The target is a type II toxin-antitoxin system VapC family toxin from Bacteroidota.

Target sequence: MKIIIDTQIFIWTISHPERLSKNTIDLLQENDIFLSQISLMEIAIKQRIGKLPELTIEIEELIEQLIKDNFQILPIKNEHIAAYNKIPLFEYHRDPFDRLLIATSFSEKIPLISSDKNLELYKDLVEIISN

Starting minibinder sequence: GWVELMVALIKKPPKSESGLKTVRTRAFRYYFRNPEGKSATLTITITIEKVNGKVVSVTVEVEASAPLDVDVEEIVRKLVKVLLQ

Every structure and every change in binding described here comes from prediction, not measurement.

## Mutant 1

Problem: Each mutant is made from and compared with the reference, the best design so far, initially the starting minibinder. What does L79R, in the binder's helix, do?

Solution: The modelled interface deteriorates sharply. L79 rests against target P17, whereas the arginine mutant cannot be placed reliably on the target. A long, charged side chain probably suits this nonpolar contact poorly, though no new contacts are available to confirm that. L79 stays.

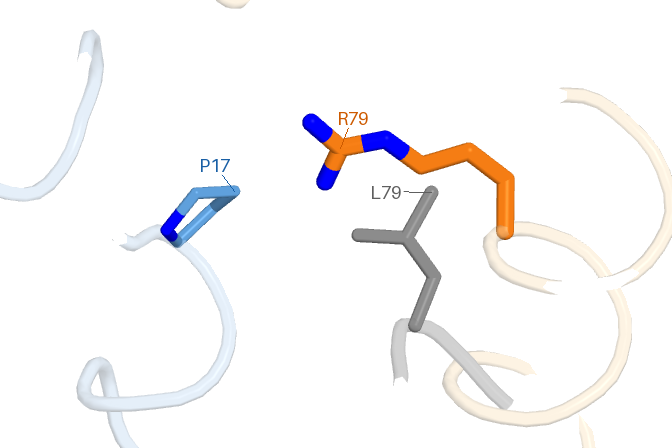
L79R beside target P17, with the old side chain gray, the new one orange and target residues blue. Here and below, any dashes link polar atoms that lie close in one sampled model; the text counts only contacts that most of the models share.

## Mutant 2

Problem: What follows from E4L, in the binder's first strand?

Solution: The modelled interface improves, making this the reference. E4 only grazes target S15, and L4 grazes S15 and T56, while binder V82 loses target E18. These contacts do not explain the gain, although removing a charge at the interface's edge may help.

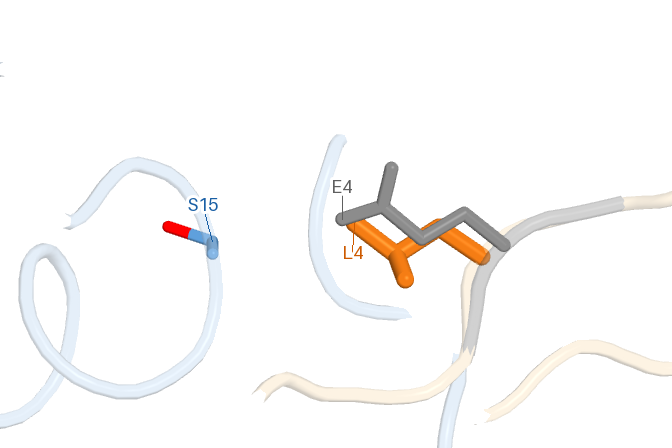
E4L near target S15.

## Mutant 3

Problem: How does P14K+V23I+E74D, spanning a binder loop, strand and helix, compare with the reference?

Solution: The modelled interface is essentially unchanged. None of these positions keeps up a contact with the target before or after substitution, which probably explains the indifference. The reference stands.

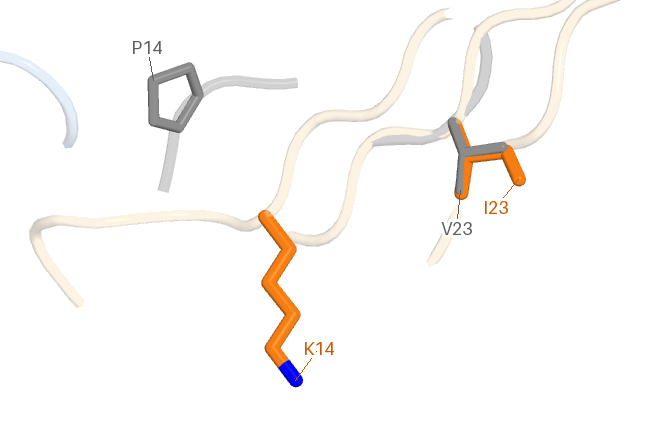
P14K and V23I, with the old binder overlaid on the new pose and no target residue near enough to draw.

## Mutant 4

Problem: F28Y adds a hydroxyl to a ring in the binder's third strand. What is the effect?

Solution: A large deterioration of the modelled interface follows. F28 lies against target P17 and I25, but Y28 keeps only P17. Binder L9 and L83 also lose I25, and L9 loses target Q29. The polar hydroxyl seems to fit badly in this hydrophobic cluster and to unsettle its neighbors. F28 is retained.

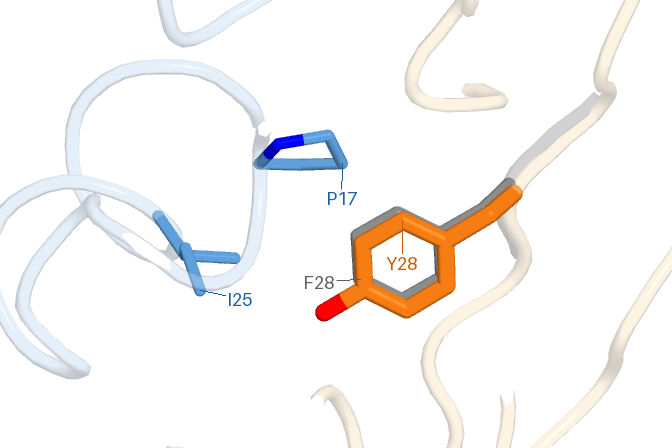
F28Y with target P17 and I25.

## Mutant 5

Problem: What happens with L9W+K12R+A27Q, in the binder's first strand, the following loop and the third strand?

Solution: The modelled interface holds about level. W9 keeps leucine's contacts with target T13, I25, L28 and Q29, adds P17 and L20, and hydrogen-bonds to the T13 backbone. However, positions 12 and 27 lose their faint touch on target Q29, and binder I10 and K11 lose hydrogen bonds to target Q29 and N31. Gains and losses may cancel. The reference is kept.

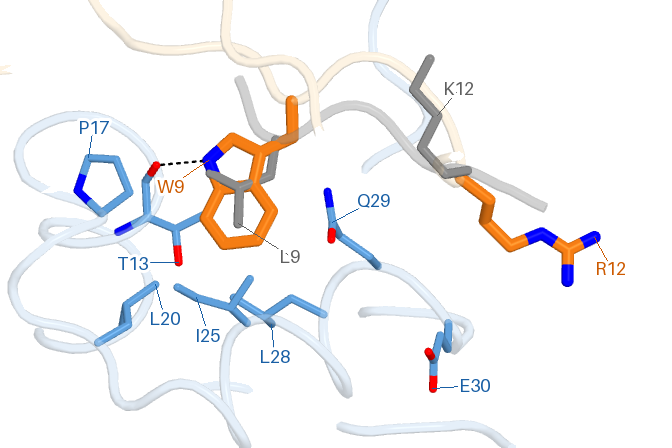
L9W and K12R with target T13, P17, L20, I25, L28, Q29 and E30.

## Mutant 6

Problem: M6F+R26Y places aromatic rings on the binder's first and third strands. How does it fare?

Solution: It improves the modelled interface and becomes the reference. F6 keeps methionine's contacts with target I14, L62 and Q65 and trades I57 for L66, while binder L5 picks up I57. R26 forms a salt bridge with target D26 but sits near the like charge of K22. Y26 instead hydrogen-bonds to both, keeps Q29 and adds I25, which binder F28 gives up.

A ring in a largely hydrophobic patch and relief of charge repulsion are both plausible benefits, but neither substitution is tested alone here.

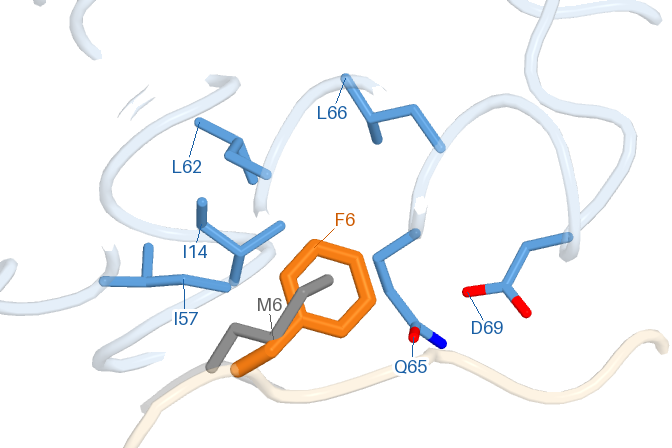
M6F among target I14, I57, L62, Q65, L66 and D69.

## Mutant 7

Problem: What does I10L+S18R, in a binder loop and the second strand, do?

Solution: The modelled interface shows no real change. Either side chain at position 10 merely brushes target Q29, and position 18 has no lasting target contact as serine or arginine. Neither substitution is carried forward.

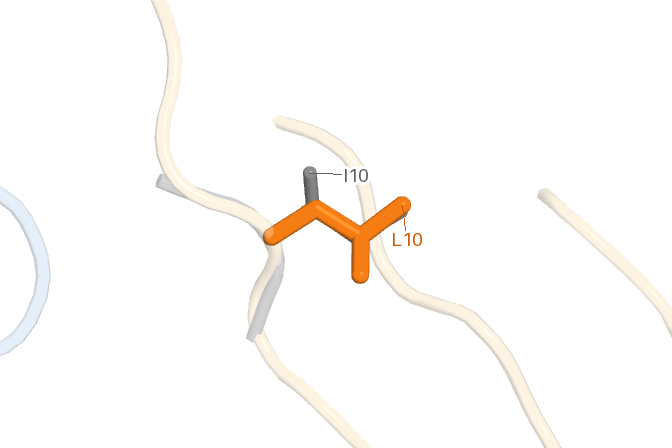
I10L, with no target residue close enough to show.

## Mutant 8

Problem: How does the binder respond to I10L alone?

Solution: The modelled interface stays much as it is. Leucine skims target Q29 just as isoleucine does, so the previous result is unlikely to hide opposing effects of I10L and S18R. The reference remains.

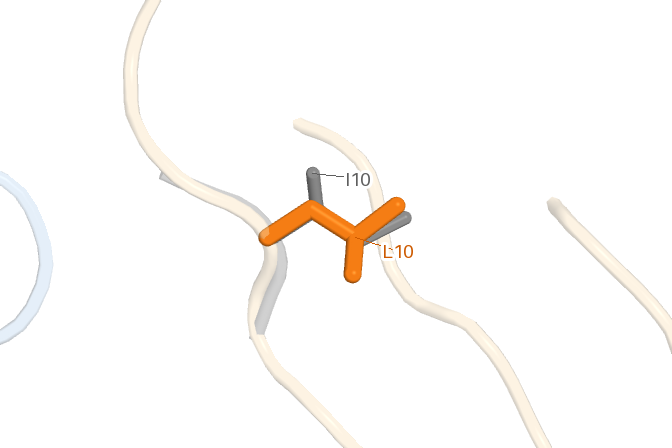
I10L alone, with no target residue in drawing range.

## Mutant 9

Problem: What comes of I10L+P35E+E63K, which also alters another binder loop and the fifth strand?

Solution: The modelled interface neither improves nor deteriorates appreciably. L10 still only grazes target Q29, and positions 35 and 63 form no persistent target contacts, so their charges probably matter little. Binder R24 gains a hydrogen bond to Q29 without evident benefit. The mutant is set aside.

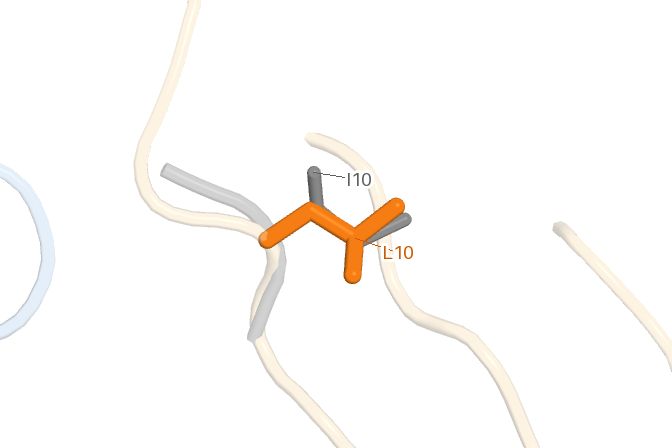
I10L in this mutant, without any target residue near enough to appear.

## Mutant 10

Problem: What is the result of L9A+Y30I, in the binder's first and third strands?

Solution: The modelled interface deteriorates greatly. L9 lies against target I25, L28 and Q29, which alanine is too short to reach. I30 loses tyrosine's slight contact with target P17, and binder L79 loses target E18. The missing leucine is the likelier cause, though it is not isolated. The reference stands.

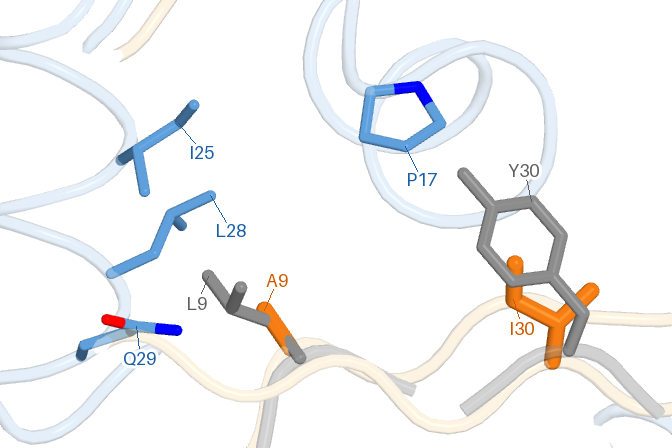
L9A and Y30I with target P17, I25, L28 and Q29.

## Mutant 11

Problem: How does F6Y+I10V+T25Y, in the binder's first strand, adjoining loop and third strand, compare?

Solution: The modelled interface improves, and all three substitutions enter the reference. Y6 keeps target I14, L62 and Q65, exchanges L66 for I57, and reaches D69 with a hydrogen bond. V10 and Y25 each form a backbone hydrogen bond to target Q29, which their predecessors only brush. Binder K11 gains target F71 and P13 gains Q29, while V82 loses I25.

Unlike the hydroxyl tried at position 28, this one finds a polar partner. That may help, as may a better-seated loop, but the credit cannot be divided.

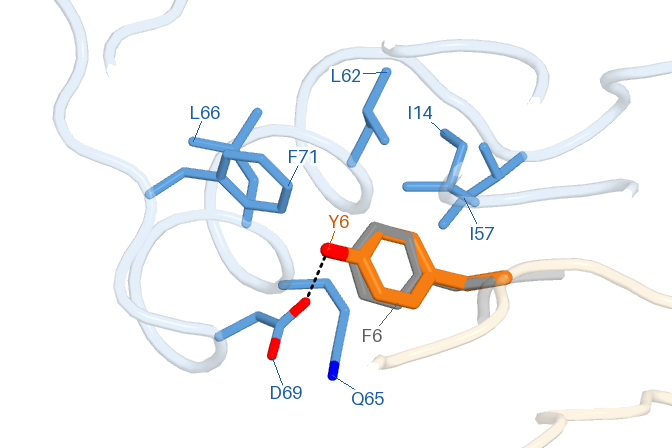
F6Y with target I14, I57, L62, Q65, L66, D69 and F71.

## Mutant 12

Problem: What does Y6L+V7H+K12R do, in the binder's first strand and the loop after it?

Solution: It makes the modelled interface deteriorate severely. L6 retains only target I57 and Q65, losing I14, L62 and D69. H7 keeps the backbone hydrogen bond to target I14 and adds a bond to the T13 backbone, but loses S15. R12 gives up lysine's backbone bond to target Q29 and salt bridge with D32. Binder K11, K15 and Y25 lose contacts too. Any of the substitutions could contribute, and none is kept.

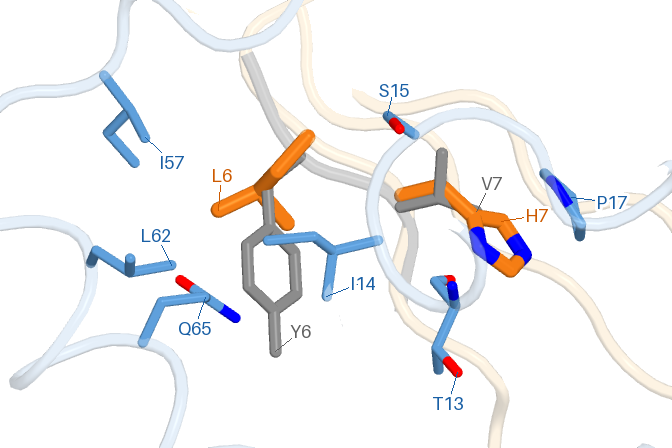
Y6L and V7H with target T13, I14, S15, P17, I57, L62 and Q65.

## Mutant 13

Problem: What is the effect of V7W by itself, in the binder's first strand?

Solution: The modelled interface deteriorates markedly. W7 preserves valine's contacts with target I14, S15 and P17, including the backbone bond to I14, and adds packing and a hydrogen bond at T13. Yet binder Y6 loses its packing against target L62 and D69, and L4 loses S15. The bulky ring probably shifts the strand, at a cost its new contacts cannot repay. V7 stays.

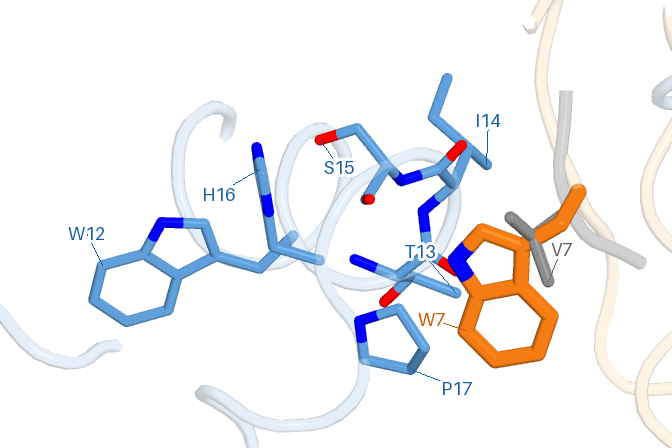
V7W with target W12, T13, I14, S15, H16 and P17.

## Mutant 14

Problem: What happens with A27L, in the binder's third strand?

Solution: Little changes in the modelled interface. Leucine, like alanine, only skims target Q29, so its extra bulk apparently goes unused. Binder V82 regains target I25, but the reference is not replaced.

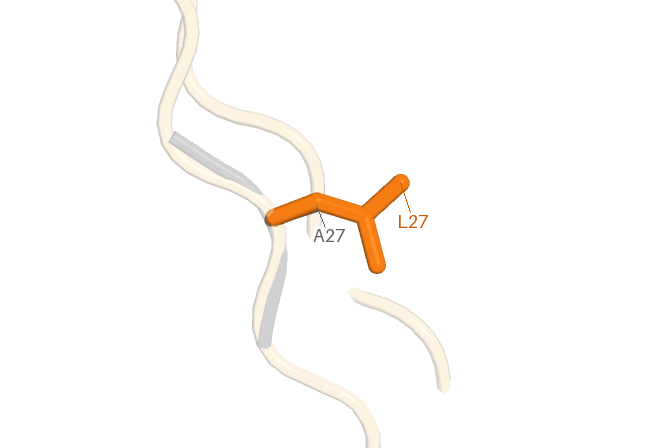
A27L, with no target residue close enough to draw.

## Mutant 15

Problem: How does Y26V, in the binder's third strand, fare?

Solution: The modelled interface deteriorates. Y26 lies against target I25 and Q29 and hydrogen-bonds to D26, whereas V26 keeps only Q29. Valine suits a strand, but this site appears to reward tyrosine's reach and polar tip. Y26 is retained.

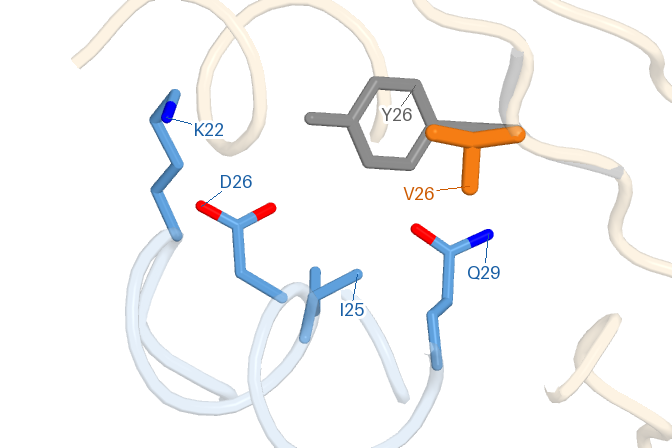
Y26V with target K22, I25, D26 and Q29.

## Mutant 16

Problem: What follows from V7F, in the binder's first strand?

Solution: The result is a steep deterioration of the modelled interface. F7 keeps target P17 and I14, with the backbone bond, and exchanges S15 for T13. Binder F28 loses target P17, and L79 loses E18. Histidine, tryptophan and phenylalanine at position 7 all accompany large setbacks, which suggests too little room for a ring, whatever its polarity. The reference stands.

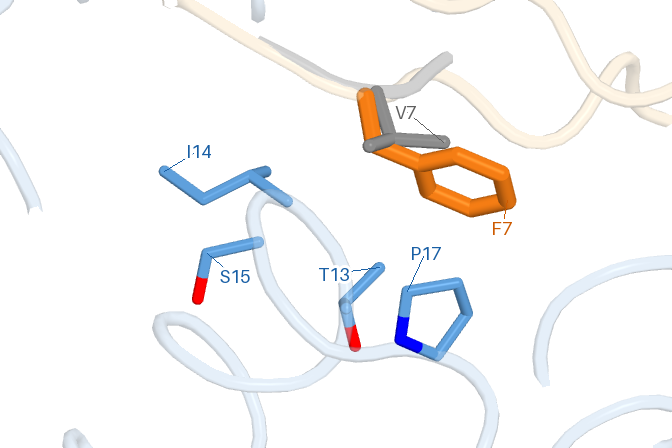
V7F with target T13, I14, S15 and P17.

## Mutant 17

Problem: What does Y6L+P13R, in the binder's first strand and following loop, do?

Solution: The modelled interface deteriorates. L6 again loses target I14, L62 and D69, and R13 drops proline's contact with target Q29. Binder K11 loses target F71, and K12 its backbone bond to Q29. Both the smaller side chain at position 6 and a loop without its stiffening proline may be responsible. Neither substitution is adopted.

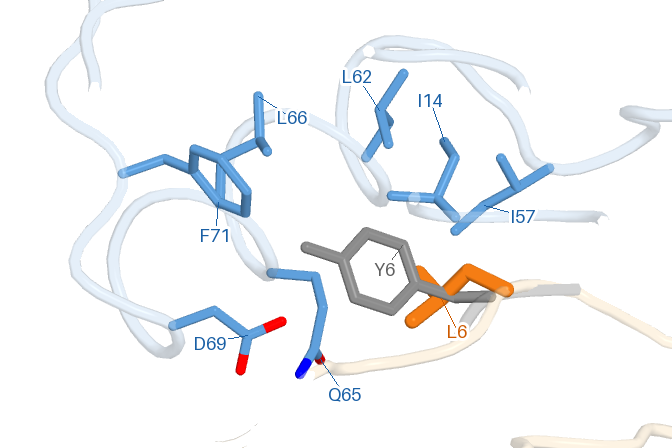
Y6L with target I14, I57, L62, Q65, L66, D69 and F71.

## Mutant 18

Problem: How does Y30R, in the binder's third strand, compare with the reference?

Solution: The modelled interface is about the same. Y30 brushes target P17, and R30 brushes S15 and P17. This peripheral position seems tolerant, which supports L9A as the main trouble in mutant 10, although isoleucine at position 30 is not tested alone. The reference remains.

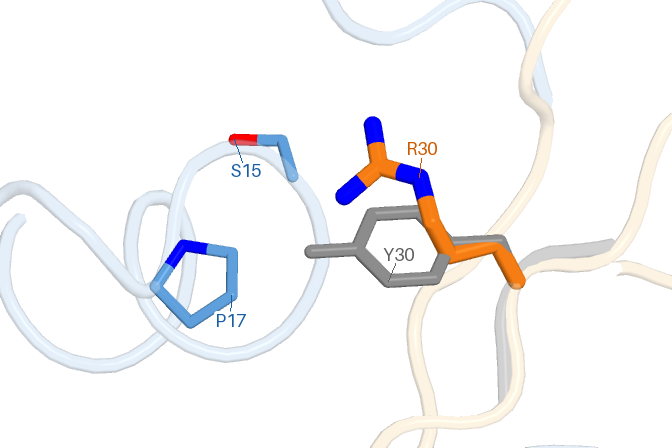
Y30R near target S15 and P17.

## Mutant 19

Problem: What comes of L9A+K11L+L83V, in the binder's first strand, loop and helix?

Solution: The modelled interface deteriorates. A9 again loses target I25, L28 and Q29. L11 meets target Q29 instead of F71, and V83 only grazes K22 and the I25 that leucine rests against. Binder K12 and P13 also lose Q29, though V82 gains I25. Thinner hydrophobic cover around I25 is a likely cause, but the substitutions are not separated. The reference is kept.

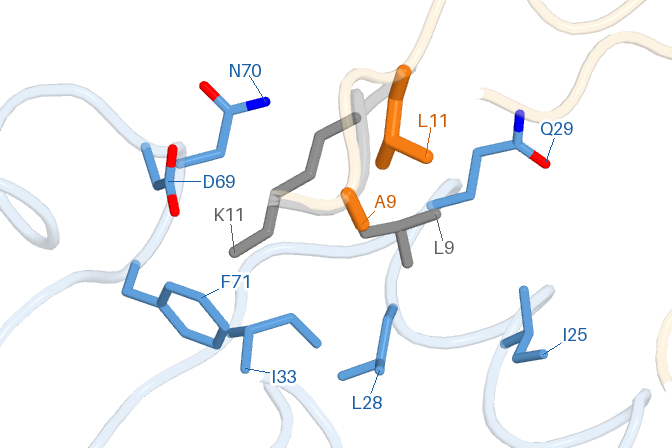
K11L and L9A with target I25, L28, Q29, I33, D69, N70 and F71.

## What this target wants

The best design is mutant 11, which carries E4L+M6Y+I10V+T25Y+R26Y relative to the start. Its modelled interface is greatly improved and is predicted with confidence.

Final sequence: GWVLLYVALVKKPPKSESGLKTVRYYAFRYYFRNPEGKSATLTITITIEKVNGKVVSVTVEVEASAPLDVDVEEIVRKLVKVLLQ

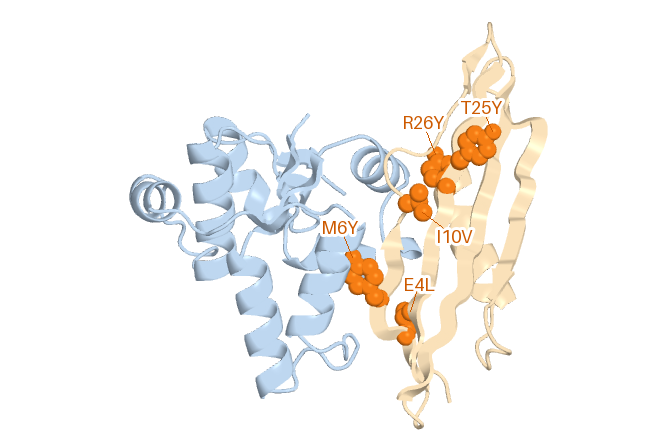
The final complex, with the target pale blue, the binder pale orange and side chains that differ from the start as orange spheres.

The predictions favor a binder whose first strand carries much of the interface. Position 6 suits an aromatic residue against target I14, I57, L62 and Q65, with tyrosine also reaching D69. Position 7 suits compact valine, its backbone bonded to target I14. Position 9 appears to need a sizeable hydrophobic side chain against target I25 and L28, and leucine is preferred to glutamate at position 4.

Around this strand, the predictions favor nonpolar F28 and L79 against target P17, and Y26 covering target I25 while hydrogen-bonding to D26. The best design also keeps L83 on target I25 and holds target Q29 through V10, K12, P13 and Y25, with salt bridges from the binder to target D26, E30, D32 and E61. The separate worth of these contacts is untested.

The substitutions to avoid, by these predictions, are rings at position 7, tyrosine at 28, arginine at 79 and valine at 26, and probably leucine at 6 and alanine at 9. Changes at binder positions with little or no target contact, such as 14, 18, 23, 27, 35, 63 and 74, make little predicted difference.